The target was a pyrin domain-containing protein from Tetraodontiformes, the order that includes pufferfish, and the sequence used may be just one domain of it.

Target sequence: MTEQISKLLKDFLDELDDTMLREFKWYLGQHKERGSRPIQRSQLENTSRTETVDKLVQAYGAEGAVVTTVDVLYRMRLNDLATQLQNLRSTSA

The site was a largely helical surface, with hydrophobic side chains bordered by charged and polar ones. The starting design, a 91-residue helical minibinder, met it mainly through helices 1 and 2.

Starting design: SLSPEEIIRKEARKKIKKFLKSYKDDLKNPKFRAQLGPIVKMLRSVSARRVVKKKAKTPKEEAEYTAIFNKEFDKAAKKELATPDFKAILQ

The predicted pose of the binder on its target:
């Protein structure tokens, strides 16, 4: 189970280009679990995709790592949407 | 040549079909299958962002192309999971 999830997350992070991976790590290092941050941004500096998966699984467990990854991606997408709305805004303010 | 919209639809269908076929045996495992919803959300989000950013020239186009990607991705997922190969796996 843990090995299957780790492989899935690795294959997933391989889909991210370097820019998206940097963004992912930034949001991951801000992610809070029960009022604390299980992974600090400094722990993610210069980590490979494999090392990033290891930290995800170590911090959240296999199942929690998948849920956390989806949550981080949702936040990245919300940030992109806010930027798009601001650029499209001409009359809504 | 294909329009940006049709390229995006084609990429969405390709990505989800490849994913489901690549993990078909793993989806037979109930513990792995319990992660299916989060896994599909994860794949859609990443794939949409990557594909759309290559084609969209403006933020408005990014929003429009993302909606097209997500709609086609979800449609193709439902169609693939409705095939005999996958029906028994998902109950």
């Amino acid at each position: 189970m843990t090995e299957q999830i780790s492989k899935l997350l690795k294959d997933f992070l391989d889909e991210l280009d370097d820019t998206m991976l940097r963004e992912f790590k930034w949001y991951l290092g801000q992610h809070k679990e029960r009022g604390s941050r299980p992974i600090q941004r400094s722990q993610l500096e210069n980590t490979s995709r494999t090392e990033t998966v290891d930290k995800l699984v170590q911090a959240y467990g296999a199942e929690g790592a998948v849920v956390t990854t989806v949550d981080v991606l949702y936040r990245m997408r919300l940030n992109d949407l806010a930027t798009q709305l601001q650029n499209l805004r001409s009359t809504s303010a | 040549s294909l329009s940006p919209e049709e390229i995006i639809r084609k990429e969405a269908r390709k990505k989800i079909k490849k994913f489901l076929k690549s993990y078909k045996d793993d989806l037979k495992n109930p513990k792995f299958r319990a992660q299916l919803g989060p896994i599909v959300k994860m794949l859609r989000s990443v794939s949409a962002r990557r594909v759309v950013k290559k084609k969209a020239k403006t933020p408005k186009e990014e929003a429009e192309y993302t909606a097209i990607f997500n709609k086609e991705f979800d449609k193709a997922a439902k169609k693939e999971l409705a095939t005999p190969d996958f029906k028994a796996i998902l109950q």

Every structure and outcome here was computed, not measured at the bench. Each variant was built on, and compared with, the best design so far, called the baseline. Mutations always refer to the binder.

## Variant 1: E62→D

E62, on helix 3, hydrogen-bonded to the target's Q84. Shortening it to aspartate left predicted binding essentially unchanged. D62 lost that bond and lay near the like charge of the target's D80, apparently at little cost. The baseline kept E62.

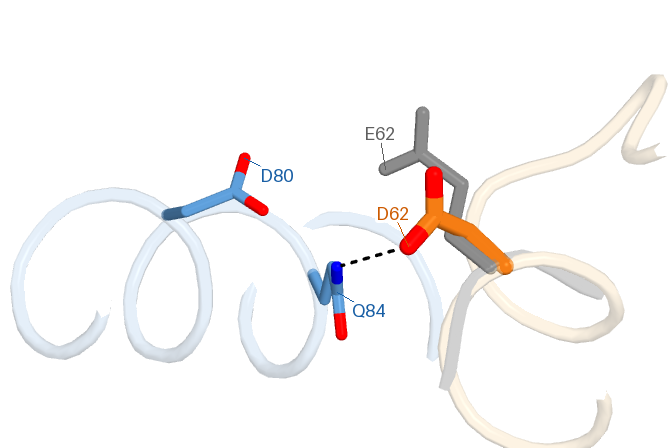
E62→D near the target's D80 and Q84, with the old side chain gray, the new one orange and target residues blue. Only one of the repeated predictions is pictured each time, with dashes for its possible hydrogen bonds; the description keeps to bonds found in a majority of the models.

## Variant 2: Y23→L/K60→R

Y23, on helix 1, packed against the target's L8 and hydrogen-bonded to its D11, while K60 on helix 3 had no lasting contact. The variant was predicted to bind far worse and was dropped. It could not be placed reliably on the target. Losing the tyrosine's ring and hydroxyl seemed the likelier cause, though the mutations were not separated.

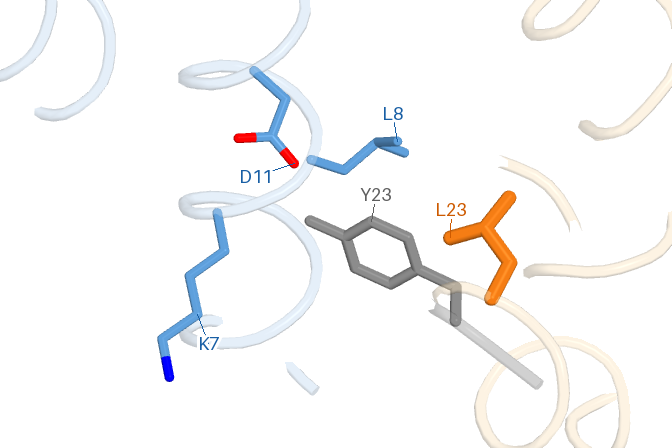
Y23→L beside the target's K7, L8 and D11.

## Variant 3: S22→K/Q35→F/N70→D

Q35, on helix 2, only grazed the target's M1, I5, E63 and V66. Neither S22 on helix 1 nor N70 on helix 3 held a contact. Together the mutations were predicted to improve binding, and all were carried forward.

F35 packed against the residues that glutamine had grazed, K22 formed a salt bridge with the target's D11, and D70 formed one with its R77. The binder's D26 also paired with the target's K7, although its R44 now lay near the like-charged R77. Better hydrophobic burial and complementary charges could both have contributed.

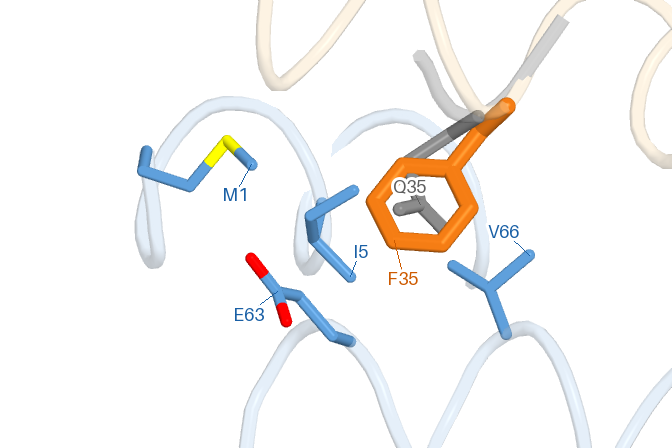
Q35→F among the target's M1, I5, E63 and V66.

## Variant 4: F32→L/F35→N

These helix 2 phenylalanines covered neighboring patches of the target, F32 on M1, Q4, I5 and L8, and F35 on M1, I5, E63 and V66. Replacing both gave a poorer predicted binder, which was discarded. L32 merely brushed M1, Q4 and I5, and N35 hardly reached E63. The smaller side chains probably left exposed the surface that the rings had buried.

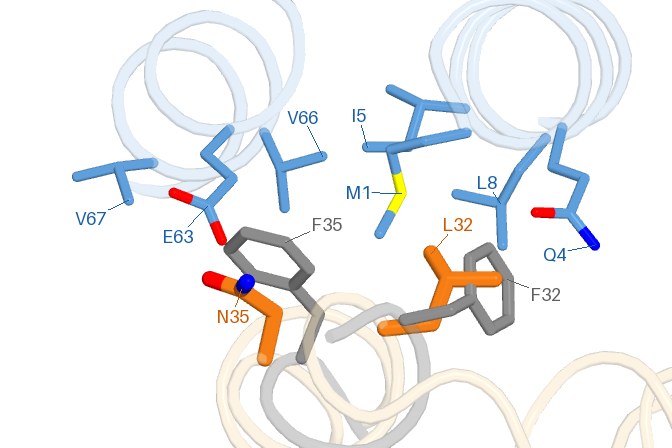
F32→L/F35→N with the target's M1, Q4, I5, L8, E63 and V66.

## Variant 5: K31→R/F35→D/D70→T

K31, on helix 2, rested on the target's M1, F35 covered the patch around I5 and V66, and D70 paired with R77. The combination was predicted to impair binding and was not kept. R31 gained a salt bridge to the target's E63, but D35 scarcely touched I5 and E63, and T70 lost R77. The bridge from the binder's D26 to K7 also disappeared. The new ion pair apparently could not repay these losses.

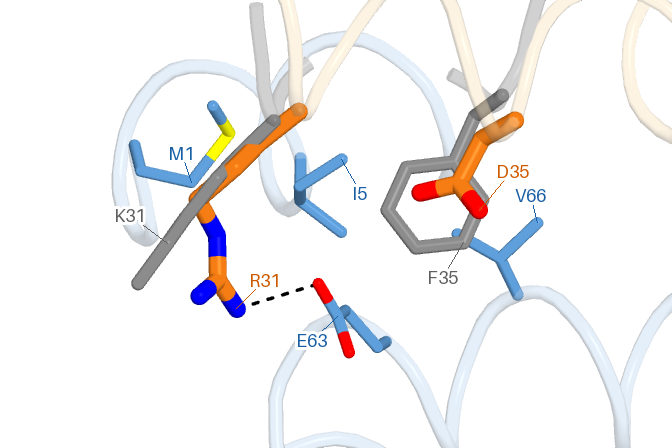
F35→D/K31→R near the target's M1, I5, E63 and V66.

## Variant 6: Y23→V/N29→S

Y23 now lay against the target's K7 and L8, still bonded to D11, while N29, in the following loop, skimmed M1 and Q4. This pair was a far poorer predicted binder, and the baseline stood. No dependable binding pose emerged. As in variant 2, suspicion fell on removing the tyrosine, since valine has neither its reach nor its hydroxyl.

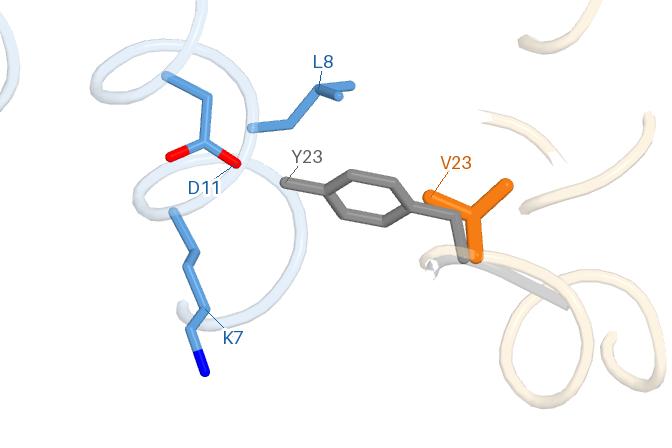
Y23→V beside the target's K7, L8 and D11.

## Variant 7: F19→L/V46→S

F19, on helix 1, packed against the target's L8, and V46, on helix 2, against E15, L16 and L73. The mutations were predicted to impair binding severely and were set aside. The pose was too uncertain to interpret. A smaller side chain at 19 and a polar one at 46 could each have eroded the hydrophobic contact.

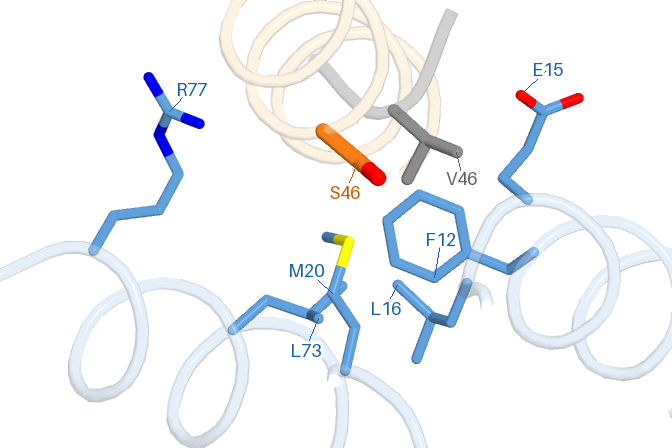
V46→S with the target's F12, E15, L16, M20, L73 and R77.

## Variant 8: S45→M/F73→I

Neither S45 on helix 2 nor F73 on helix 3 had a persistent target contact. The variant was predicted to bind better and became the baseline.

M45 stretched across the target's V70, L73, Y74 and R77, and the binder's R44 gained a backbone hydrogen bond with R77. I73 stayed out of contact. Methionine plausibly filled hydrophobic space beyond serine's reach, though an indirect effect of I73 could not be excluded.

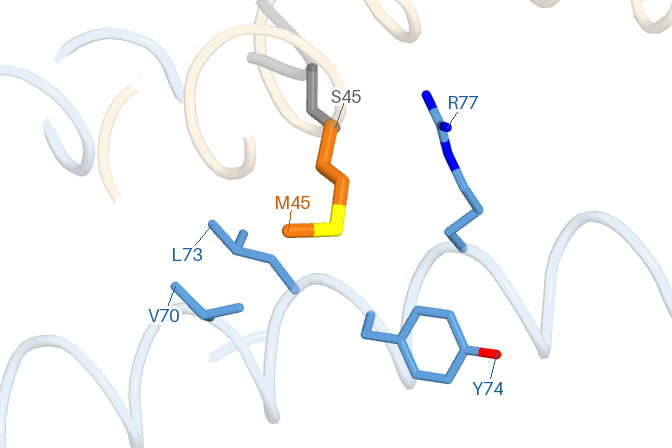
S45→M against the target's V70, L73, Y74 and R77.

## Variant 9: L43→Y/R49→W

On helix 2, L43 packed against the target's F12, while R49 lay on M20 and formed salt bridges with E23 and D80. The aromatic replacements were predicted to bind worse and were rejected. W49 packed against the target's M20, L73, M76 and R77 but gave up the salt bridges, and Y43 made only glancing contact with F12. The added bulk seemed a poor trade for charge pairing and a close fit.

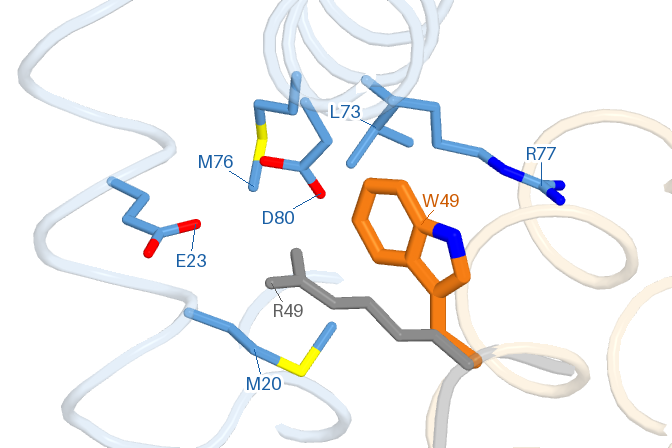
R49→W among the target's M20, E23, L73, M76, R77 and D80.

## Variant 10: A77→L

The binder's A77, on helix 3, made no regular contact with the target. Leucine there was predicted to improve binding and was adopted. L77 made no such contact either, and the binder's F19 and F32 actually lost packing on the target's L8, so the contacts did not explain the gain. Firmer packing within the binder was one possibility.

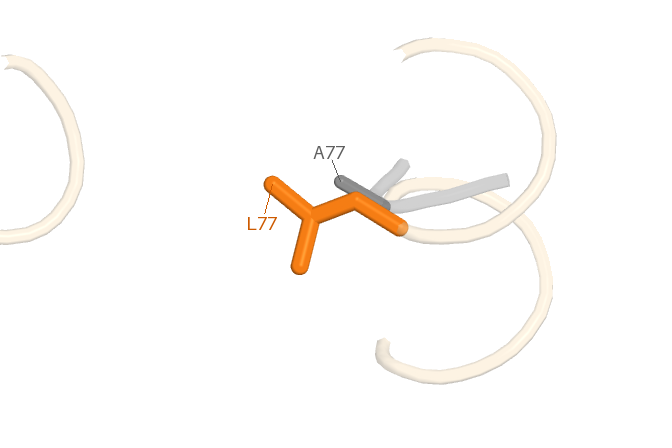
A77→L, with no target residue close enough to be drawn.

## Variant 11: M42→L/P59→L/A63→Q

M42, on helix 2, nestled among the target's L9, F12, T69, V70 and L73. On helix 3, P59 packed against Q84 and L88, and A63 grazed Q84. The result was a poorer predicted binder, so the baseline held.

L42 lost the target's L9 and L73, L59 shifted to L85, and Q63 found no partner. The binder's R49 also lost its bridge to E23. Branched leucine may have fitted the pocket less well than flexible methionine, though the other mutations could share the blame.

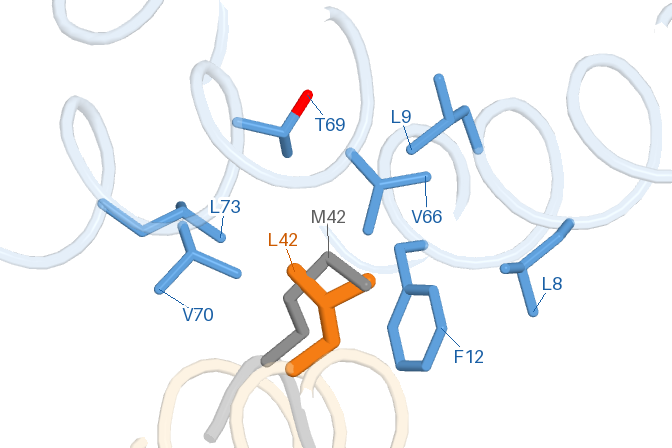
M42→L among the target's L9, F12, T69, V70 and L73.

## Variant 12: M45→R/E62→P

M45 covered the target's V70, L73, Y74 and R77, and E62 leaned on Q84. Predicted binding was far worse with this pair, which went no further. R45 still packed on L73 and Y74 and hydrogen-bonded to the backbone of V70, but it brought a positive charge close to the target's R77. P62 kept contact with Q84. Charge repulsion, a proline disturbing helix 3, or both could have been responsible.

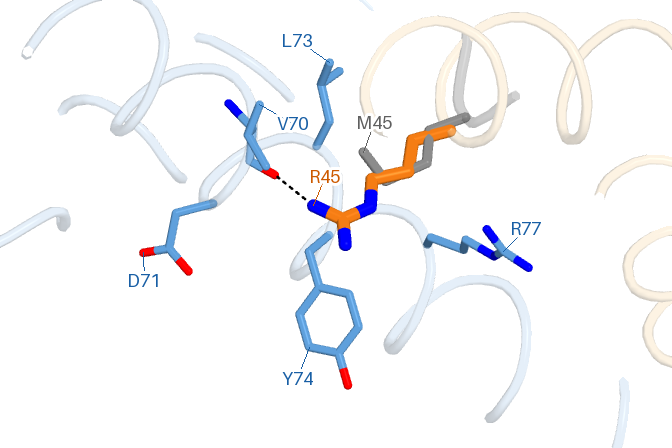
M45→R against the target's V70, L73, Y74 and R77.

## Variant 13: Y23→V/R50→Y

Y23 packed on the target's K7 and L8 and hydrogen-bonded to their backbone and to D11. R50, on helix 2, by now hardly met E15. The variant was predicted to bind much worse and was dropped.

Y50 made hydrogen bonds to the target's D17 and the backbone of E15, and packed on D17 and M20. V23, however, kept only L8, and the binder's D26 lost its bridge to K7. The result again pointed to the tyrosine at 23, although it was never mutated alone.

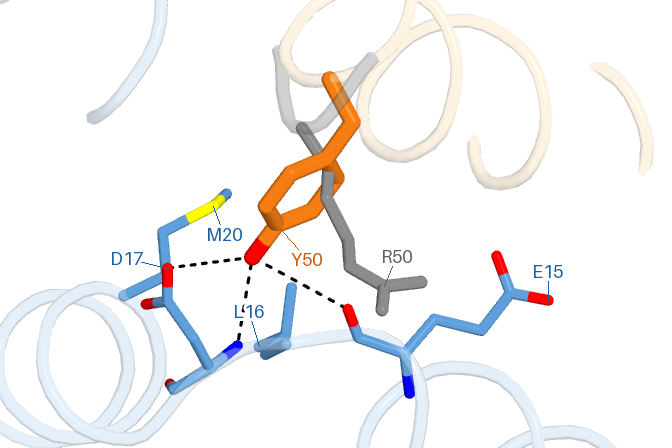
R50→Y near the target's E15, L16, D17 and M20.

## Variant 14: R44→Q/T58→S

R44, on helix 2, shared a backbone hydrogen bond with the target's R77, while T58, in the loop before helix 3, had no stable contact. This variant was a better predicted binder, and both mutations were retained. Q44 preserved the bond and S58 stayed clear of the target, so the contacts offered no explanation. Removing a positive charge near R77 may have helped.

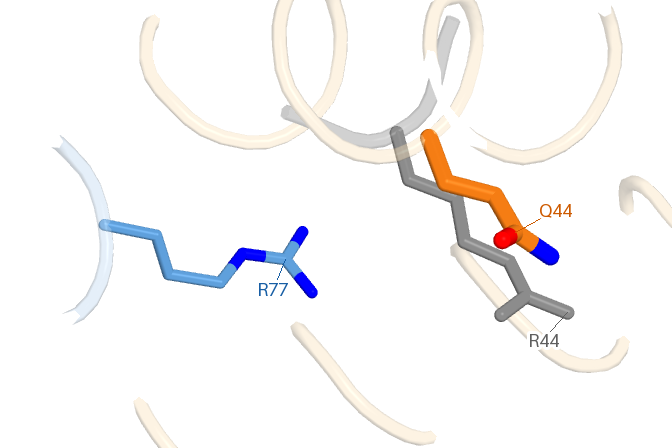
R44→Q beside the target's R77.

## Variant 15: A34→G/P38→L/K41→I

Along helix 2, A34 had no firm contact, P38 packed on the target's V66, and K41 on V70. These mutations were predicted to impair binding and were not adopted. L38 reached both valines, but I41 only brushed V70 and G34 remained out of contact. The binder's M45 lost V70, and Q44 lost its bond to R77. The larger leucine may have displaced its neighbors, or glycine may have loosened the helix.

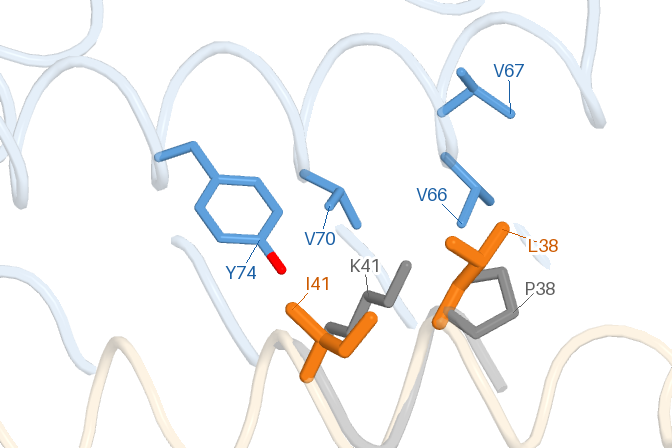
P38→L/K41→I near the target's V66, V67, V70 and Y74.

## Variant 16: R13→N/F86→Y

Neither R13 on helix 1 nor F86 on helix 4 contacted the target consistently. The variant was predicted to bind far worse, leaving the baseline in place. N13 made no contact and Y86 just grazed the target's V67, yet the binder's P38, K41 and M42 lost packing on V66, V70 and L9, respectively. An indirect shift of helix 2 was plausible, but its cause was unclear.

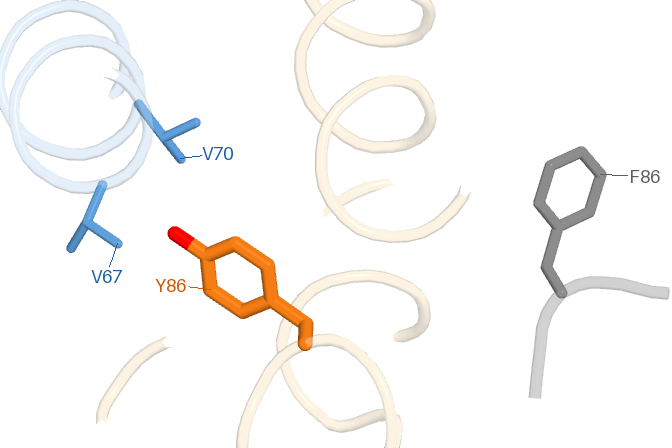
F86→Y near the target's V67 and V70, with the old binder laid onto the new pose.

## Variant 17: P59→K

P59, near the start of helix 3, packed against the target's Q84 and L88. With lysine there, the design was predicted to bind about equally well, and proline stayed. K59 kept Q84 and exchanged L88 for N87, suggesting some tolerance at this edge of the site.

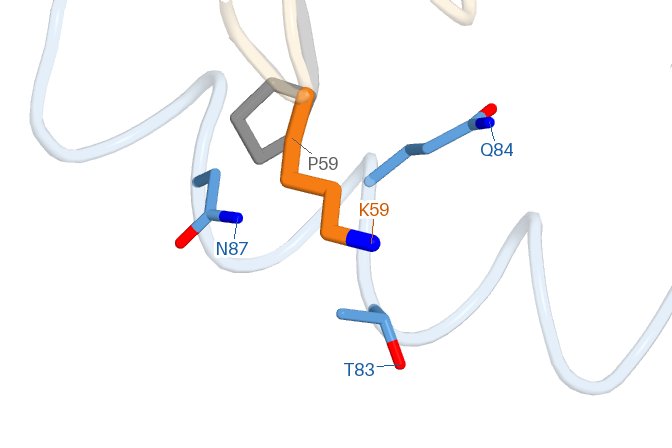
P59→K near the target's T83, Q84 and N87, with the old binder laid onto the new pose.

## The final design

The best design was variant 14, carrying S22→K/Q35→F/R44→Q/S45→M/T58→S/N70→D/F73→I/A77→L. It was predicted to bind far better than the start, with a confidently modelled interface.

Final sequence: SLSPEEIIRKEARKKIKKFLKKYKDDLKNPKFRAFLGPIVKMLQMVSARRVVKKKAKSPKEEAEYTAIFDKEIDKALKKELATPDFKAILQ

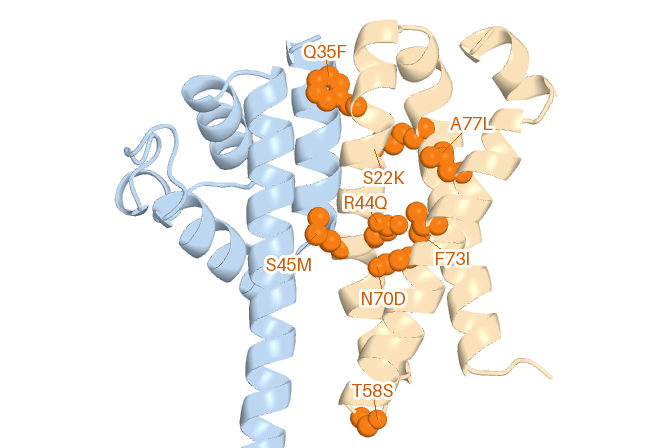
The final complex, with the target pale blue, the binder pale orange and side chains that differ from the start as orange spheres.

## What the target wanted

The predictions favored hydrophobic side chains along the binder's helix 2: phenylalanines at 32 and 35 around the target's I5, methionines at 42 and 45 around V70 and L73, and compact aliphatics at 43 and 46 against F12. On helix 1 they favored Y23, which combined packing on L8 with a hydrogen bond to D11.

Around this core, the preferred designs matched the target's charges, with the binder's K22 facing D11, D26 facing K7, R49 facing E23 and D80, and D70 facing R77. Neutral glutamine at 44 and leucine at 77, away from the interface, also accompanied predicted gains.

The predictions argued against shrinking the aromatics at 19, 23, 32 and 35, putting polar groups at 35 or 46, placing positive charge beside the target's R77, or trading R49's salt bridges for bulk. Most of these changes came in combination, so their individual effects remained inferences.